# Tuning a nanobody against an ArsR-type domain

The starting design is a nanobody that sits against an arginine-rich face of an HTH ArsR-type domain-containing protein from Devosiaceae. Structures and binding effects here are computed estimates, and none has been tested experimentally.

Target sequence: MSTALIDHGQLTDIAEIFRLLGDPGRLRIMLCCLEEAKPVGRIAEELSLPQPSVSRHLRLLRGSRLMARERKGKQVFYRVAEDNVRSILLNAVAHLADGPRP

Starting nanobody: EVQLVESGGGLVQAGGSLRLSCAASGFDFSSGLFTWYRQAPGKEREWVAAIDEDDDAFYADSVKGRFTISRDNSKNTVYLQMNSLKPEDTAVYYCNVDIDVSSVDFREYWGQGTQVTVSS

The predicted pose of the binder on its target:
Amino acid sequence: MSTALIDHGQLTDIAEIFRLLGDPGRLRIMLCCLEEAKPVGRIAEELSLPQPSVSRHLRLLRGSRLMARERKGKQVFYRVAEDNVRSILLNAVAHLADGPRP
Amino acid sequence: EVQLVESGGGLVQAGGSLRLSCAASGFDFSSGLFTWYRQAPGKEREWVAAIDEDDDAFYADSVKGRFTISRDNSKNTVYLQMNSLKPEDTAVYYCNVDIDVSSVDFREYWGQGTQVTVSS
């Protein structure tokens, strides 16, 4: 889709995605789950955050389809929702590794 | 107007039980993430138990196996069943809810608190 065909509603949606990604806490949660889905308790432990704080961010990330919830038996796991989202995160990380910013 | 009203606190002997209630109004009850916090005199407020919009519950290590959080959507009420109470559970217990105010933000709301006192 060319940028000439993106309407105002789509621009607003894109801007909200970047606003969500612009929060370091939400970014840490997504990066924590890049390679595997994890239950909220493991995410909280790895990031040294209270579980309710992680759950609040996960709710927003699920609502914007940046993360997905999977139930496996009695446990619930969270993962980055799709390859396009994963690519956004990986490209941002790769950009930092390529050199100094202008 | 979002309101949370706690009740059910009181004085109880160690080993006893209490059930706290949090009556909620002014928002879509089923969509909130509810957390019970407690604050003992001279201590920082700490989370105790939470239940999310999918009815998944989680607990602080200090209360696992003794406390159970639940909700009743027909009564717009969240409960904290506290069993095997210890003197160190003595605190003011607060109900907290997080609700979405947009696709990118949430907002916290607090109740007034209810006192729980556990005597030895």
């Amino acid at each position: 889709m060319s940028t000439a065909l993106i309407d105002h509603g789509q621009l607003t949606d894109i801007a909200e995605i970047f606003r969500l990604l612009g929060d370091p806490g939400r970014l840490r949660i997504m990066l924590c789950c890049l390679e595997e889905a994890k239950p909220v308790g493991r995410i909280a432990e790895e990031l040294s955050l209270p579980q309710p704080s992680v759950s609040r961010h996960l709710r927003l990330l699920r609502g914007s389809r940046l993360m997905a919830r999977e139930r496996k038996g009695k446990q619930v796991f969270y993962r980055v929702a799709e390859d396009n989202v994963r690519s956004i995160l990986l490209n941002a990380v790769a950009h930092l590794a390529d050199g100094p910013r202008p | 107007e979002v309101q949370l009203v706690e009740s059910g606190g009181g004085l109880v002997q160690a080993g006893g039980s209490l059930r706290l209630s949090c009556a909620a109004s002014g928002f879509d009850f089923s969509s909130g993430l509810f957390t019970w916090y407690r604050q003992a005199p001279g201590k920082e407020r700490e989370w105790v138990a939470a239940i999310d919009e999918d009815d998944d519950a989680f607990y602080a290590d200090s209360v696992k196996g003794r406390f159970t959080i639940s909700r009743d959507n027909s009564k717009n009420t969240v409960y904290l069943q506290m069993n095997s109470l210890k003197p160190e559970d003595t605190a003011v217990y607060y109900c907290n809810v997080d609700i979405d105010v947009s696709s990118v933000d949430f907002r916290e709301y607090w109740g007034q608190g209810t006192q729980v006192t556990v005597s030895s």

Numbering runs sequentially along each chain, without an antibody scheme. The nanobody's CDR2 acids E53, D54 and D56 pair with target R62, R69 and R71, while its CDR3 acids D98, D100 and E108 pair with target R56 and R59. CDR3 also reaches target E16, R19, L20 and L60. Nanobody L33, T35, W47 and F58 cover the stretch from target Q51 to R56.

Every mutation is in the nanobody. Each variant is built on and compared with the reference, the best design so far.

1. What's the verdict on E53->R/S102->A? Strongly unfavourable: predicted binding falls sharply, and no reliable pose emerges. In the reference, CDR2's E53 lies against target R59 and pairs with R62, while CDR3's S102 only grazes L60. Charge repulsion from the new arginine is a likely cause, though the mutations aren't separated.

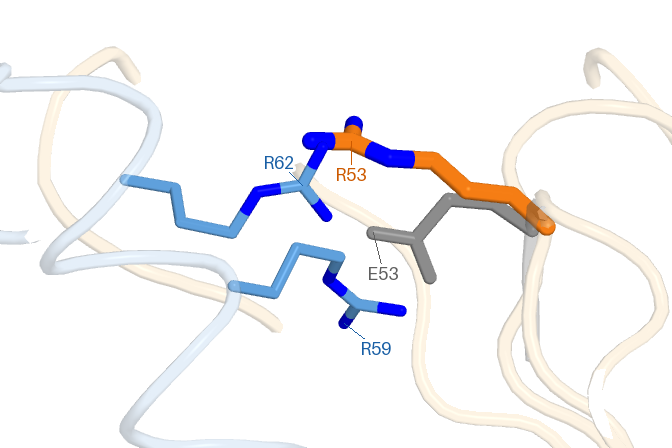
E53->R overlaid on the reference pose near target R59 and R62, with the old side chain gray, the new one orange and target residues blue. Here and below, any dashes link polar atoms that lie close in one sampled model; the description keeps to bonds found in a majority of the models.

2. Which direction does binding move with D52->G/V104->T? Far downward in the prediction, again without a dependable pose. D52 in CDR2 only brushes target Y78, whereas V104 in CDR3 rests on E16, R19 and L20. Glycine may loosen its loop, and threonine makes a greasy contact more polar, but either could be responsible.

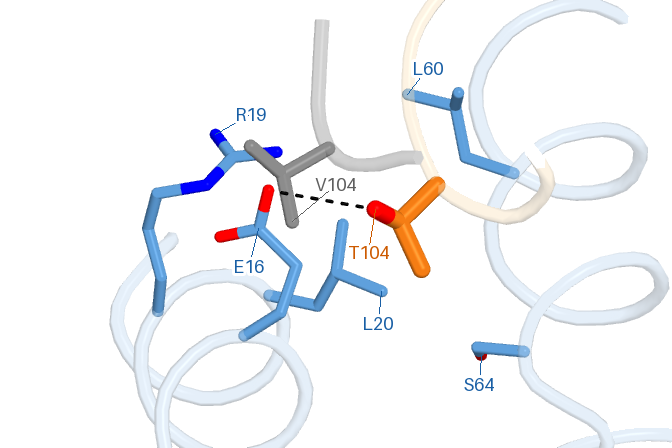
V104->T beside target E16, R19, L20, L60 and S64.

3. Would E53->D/D100->I be a gain or a loss? A predicted gain, and this becomes the reference. The shorter D53 keeps the salt bridge to target R62. I100 gives up its predecessor's bridge to R59 but packs against both R59 and L60, and nanobody D98 takes over the charge pairing. Nanobody L33 also reaches R59. Arginine's hydrocarbon stem may suit a nonpolar neighbour, although the two mutations share the credit.

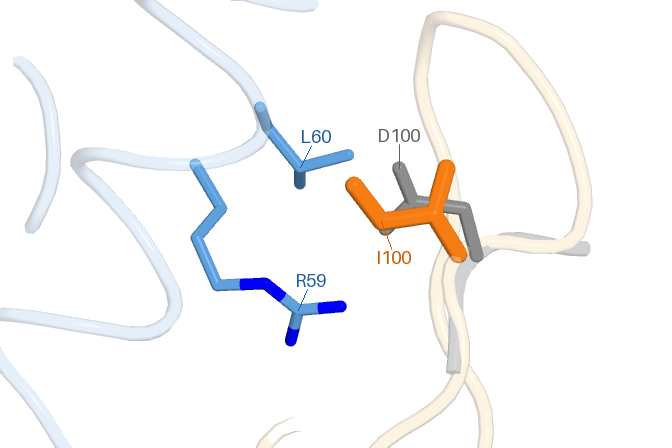
D100->I beside target R59 and L60.

4. How does D98->E/I100->F fare? Very poorly, with much weaker predicted binding. F100 touches the same target residues as isoleucine, but E98 holds only R56, losing the salt bridge and backbone hydrogen bond to R59. Nanobody D53 picks up R59, yet L33 leaves S55 and R56, and E108 loses R56. The longer side chains may unsettle this area.

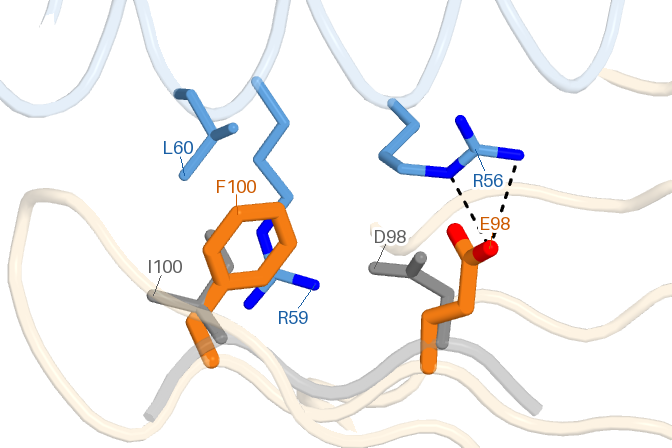
D98->E/I100->F beside target R56, R59 and L60.

5. Which way does D98->K move binding? Steeply downward in the model, leaving no trustworthy pose. D98 pairs with target R56 and R59, so lysine probably brings repulsion where there was attraction.

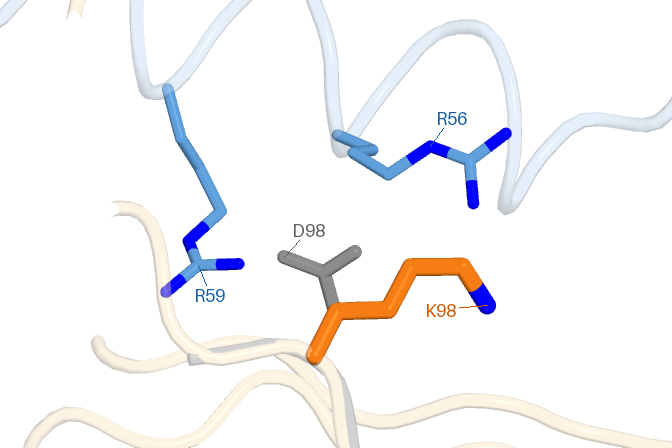
D98->K overlaid on the reference pose near target R56 and R59.

6. Is L33->E/F106->Y a gain or a loss? A predicted loss. In CDR1, E33 hydrogen-bonds to target S55 and pairs with R59, but it gives up leucine's packing on R56, and nanobody D98 loses its own bridge to R59. Y106 in CDR3 keeps phenylalanine's contacts with R56 and L60. The new salt bridge may simply displace an existing one.

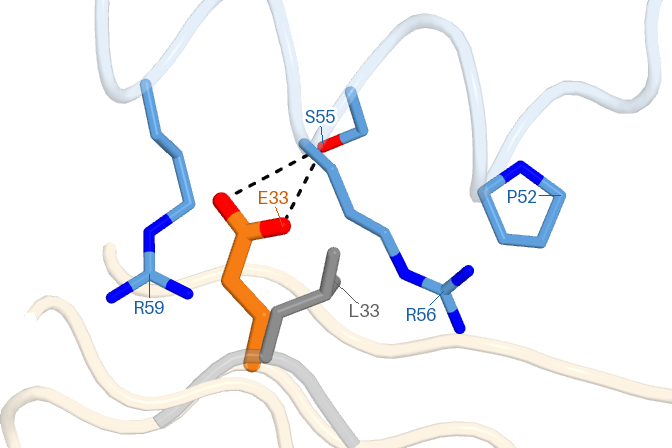
L33->E among target P52, S55, R56 and R59.

7. What's the verdict on D52->G/V104->T with the current reference? Unfavourable, with weaker modelled binding, though this time a pose holds. G52 loses the faint contacts with target S55 and Y78, while T104 keeps R19 and L20 but leaves E16. The bridge from nanobody D98 to R59 also disappears, so the effect seems to spread beyond the mutated sites.

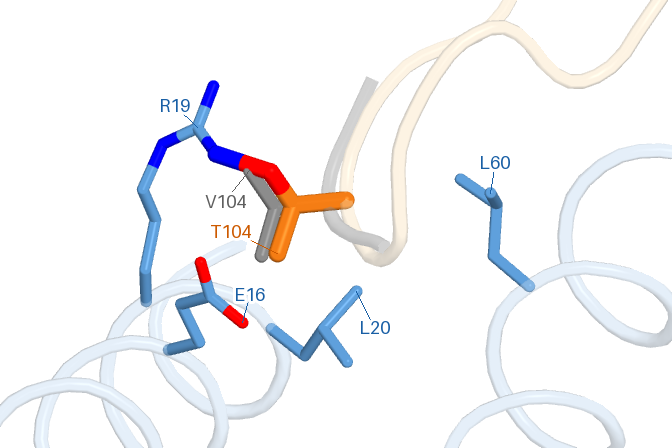
V104->T near target E16, R19, L20 and L60.

8. Where does binding go with G32->S/D98->E? Far downward, by the prediction. Position 32 in CDR1 only skims target R59 with either residue. E98 again keeps R56 and loses R59, while nanobody L33 loses S55 and E108 loses R56. The recurring pattern points toward glutamate fitting poorly, although it hasn't been tried alone.

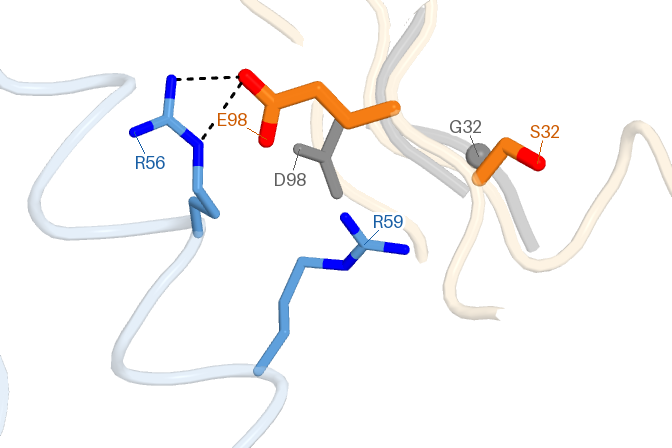
G32->S/D98->E near target R56 and R59.

9. Would S103->I/V104->I help or hurt? It is predicted to hurt. In CDR3, S103's hydrogen bond to target E16 gives way to simple packing, and I104 keeps R19 and L20 but loses E16. A nonpolar side chain is probably a poor replacement for a hydroxyl beside that carboxylate.

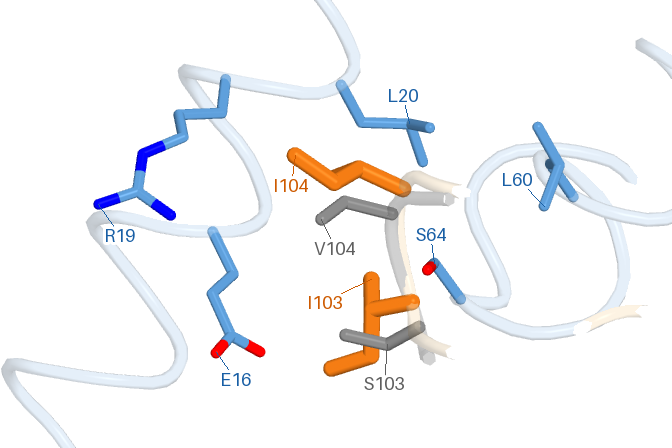
S103->I/V104->I beside target E16, R19, L20, L60 and S64.

10. What should we make of F58->Y/V104->T? Neutral: predicted binding is about the same, and the reference stays. Y58 in CDR2 keeps target V40 and Q51 but loses S55, while T104 keeps E16 and L20 but loses R19. Threonine can apparently be tolerated here, which casts suspicion on D52->G in the earlier pairings, unless tyrosine is compensating.

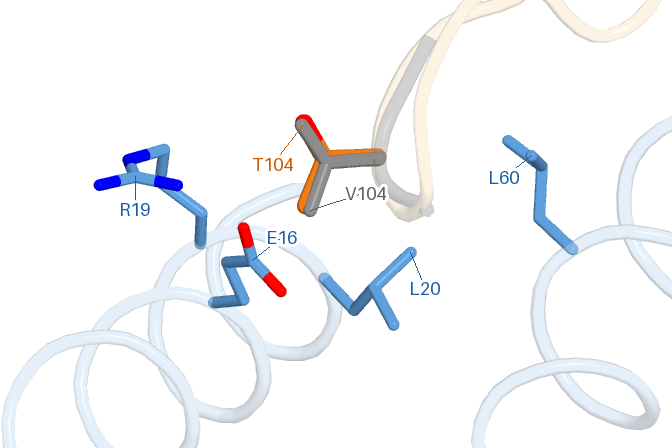
V104->T alongside target E16, R19, L20 and L60.

11. Which direction does binding take with S103->E/E108->Q? Downward in the model. E103 puts a negative charge next to target E16, where serine made a hydrogen bond. Q108 loses the salt bridge to R56 and scarcely reaches it. Both changes plausibly worsen the charge match.

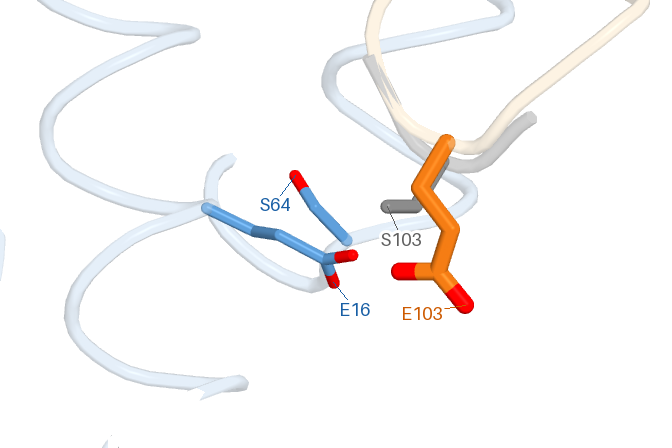
S103->E near target E16 and S64.

12. Is S31->W/V104->M a gain or a loss? A large predicted loss. W31 in CDR1 preserves the backbone hydrogen bond to target R59 without adding contacts. M104 keeps only R19, leaving E16 and L20. Methionine may fit this patch less well than compact valine, though tryptophan's bulk could also contribute.

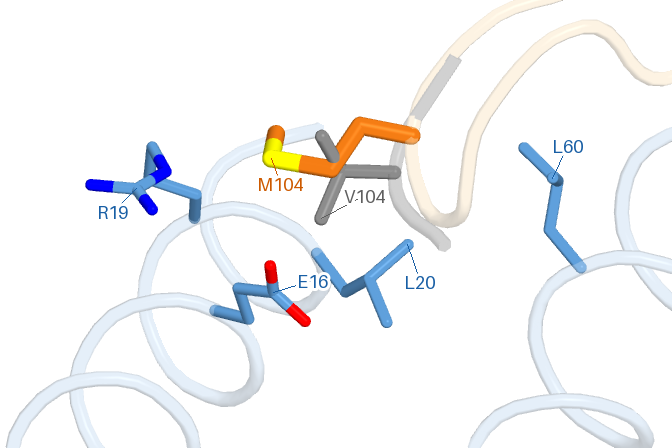
V104->M near target E16, R19, L20 and L60.

13. What's the verdict on D98->W? Favourable: predicted binding improves, making this the reference. W98 packs on target R56, giving up aspartate's salt bridges and the backbone hydrogen bond to R59. Nanobody D53 now pairs with R59, and F106 packs against it, while S31 loses its bond to R59, L33 leaves S55 and T35 eases off P52. Aromatic rings often lie favourably against arginine, which may outweigh these losses. Position 98 evidently doesn't need an acid.

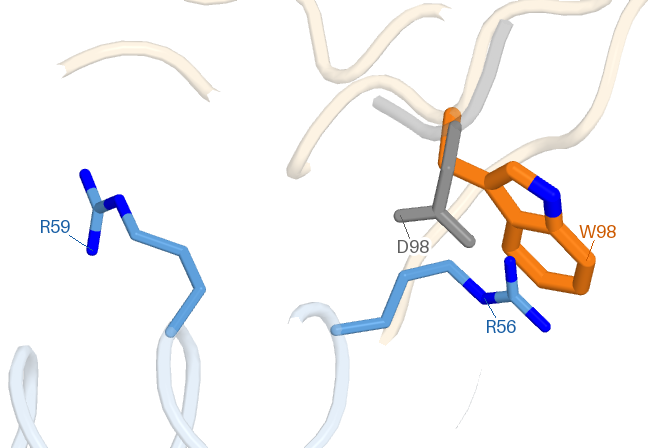
D98->W beside target R56 and R59.

14. Which way does binding move with V104->Q? Downward, according to the model. Glutamine still packs on target R19 and L20 and replaces packing on E16 with a hydrogen bond to its backbone, while nanobody D53 regains a bridge to R62. These contacts don't explain the decline, though burying a longer polar side chain may be costly.

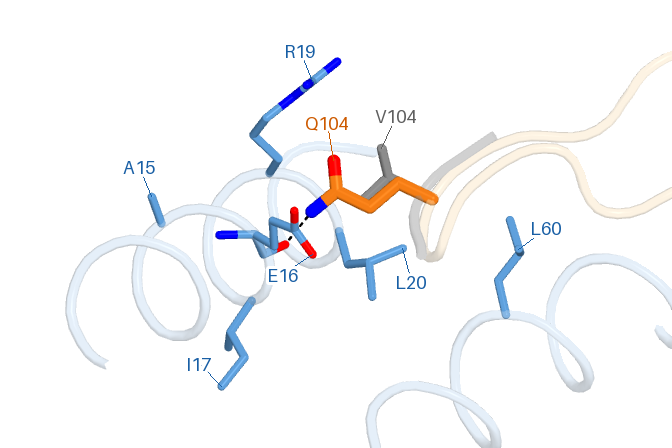
Q104 from V104->Q among target A15, E16, I17, R19, L20 and L60.

15. Would T35->V/D54->Y be a gain or a loss? A predicted gain, and both mutations pass into the reference. V35 in CDR1 packs on target P52, which threonine was only grazing. Y54 in CDR2 trades salt bridges to R62 and R69 for packing against both. Nanobody D53 pairs with R62, while V104 slips off E16. A nonpolar partner for proline and a ring against arginines both make sense, but their contributions aren't separated.

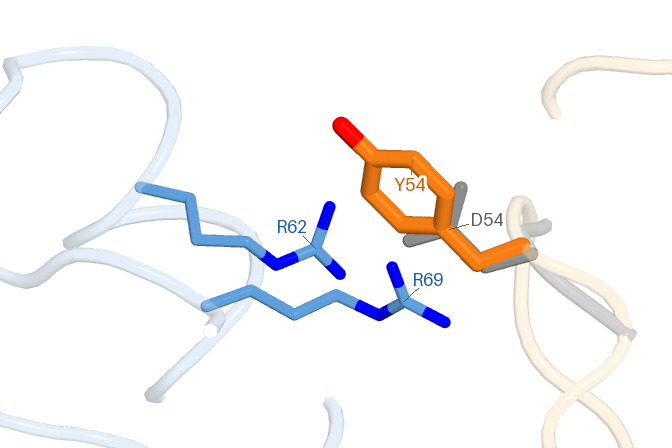
D54->Y beside target R62 and R69.

16. How does S103->L/D105->L turn out? Unfavourably, with weaker expected binding. L103 touches target E16 but cannot make serine's hydrogen bond. Position 105 in CDR3 stays peripheral, losing a faint contact with R19 and still brushing L60. As with isoleucine, the missing hydroxyl at 103 is a plausible cost.

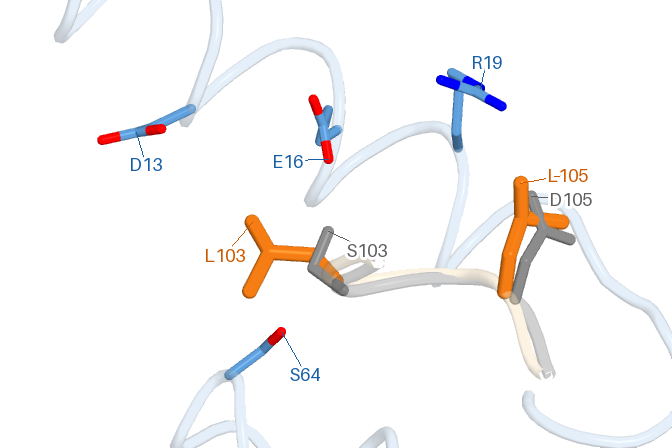
S103->L/D105->L near target D13, E16, R19 and S64.

17. Where does S102->D move binding? Essentially nowhere; the prediction stays flat and the reference stands. The residue swaps a glancing contact with target L60 for one with E16, and nanobody V104 returns to E16. This position seems too peripheral to matter much.

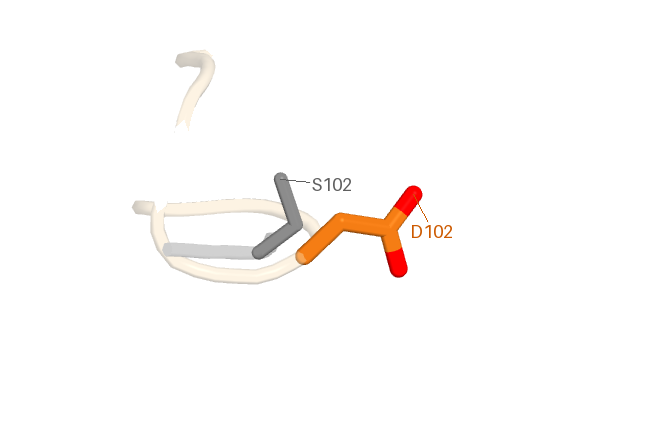
S102->D, with no target residue close enough to be drawn.

18. Is D53->E/D56->N a gain or a loss? A large predicted loss, with no reliable pose. In the reference, nanobody D53 pairs with target R59 and R62, and D56 pairs with R69 and R71. Glutamate at 53 was compatible with the starting pose, so neutralizing D56 is the likelier culprit, although the surroundings have since changed.

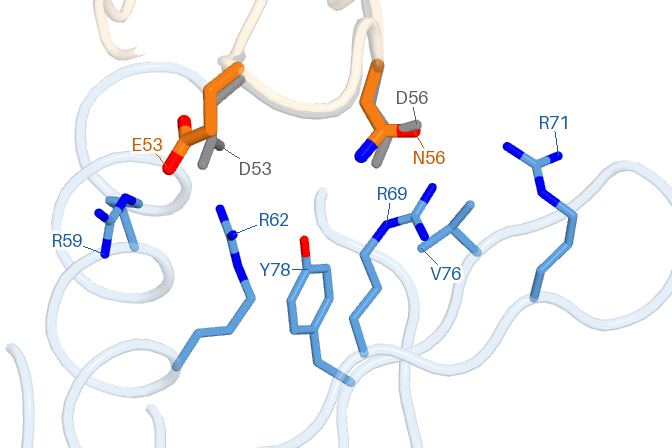
D53->E/D56->N overlaid on the reference pose near target R59, R62, R69, R71, V76 and Y78.

The best design is variant 15, carrying T35->V/E53->D/D54->Y/D98->W/D100->I. It is predicted to bind far better than the start, with a confidently modelled interface.

Final nanobody: EVQLVESGGGLVQAGGSLRLSCAASGFDFSSGLFVWYRQAPGKEREWVAAIDDYDDAFYADSVKGRFTISRDNSKNTVYLQMNSLKPEDTAVYYCNVWIIVSSVDFREYWGQGTQVTVSS

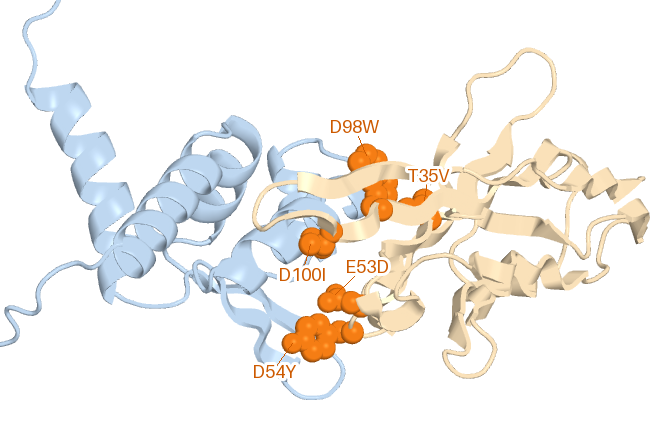
The final complex, with the target pale blue, the nanobody pale orange and side chains that differ from the start as orange spheres.

For this arginine-rich target, the predictions favor a mix of well-placed acids and broad packing. Nanobody D53 pairs with target R59 and R62, and D56 with R69 and R71. Around these acids, the favored design sets W98 against R56, Y54 against R62 and R69, and I100 against R59. Among those gains, only tryptophan's is shown in isolation.

The predictions also favor nonpolar coverage: nanobody L33 and F106 on target R56 and R59, V35, W47 and A50 around P52, and an aromatic at 58 by V40 and Q51. In CDR3, they prefer serine at 103 to hydrogen-bond with target E16, and a compact residue such as valine at 104 against R19 and L20.

They argue against positive charges at nanobody 53 or 98, glutamate at 98, glycine at 52, neutralizing D56, replacing the hydroxyl at 103 and lengthening 104, though most of these warnings come from paired mutations. An extra salt bridge or hydrogen bond does not by itself make a better predicted binder.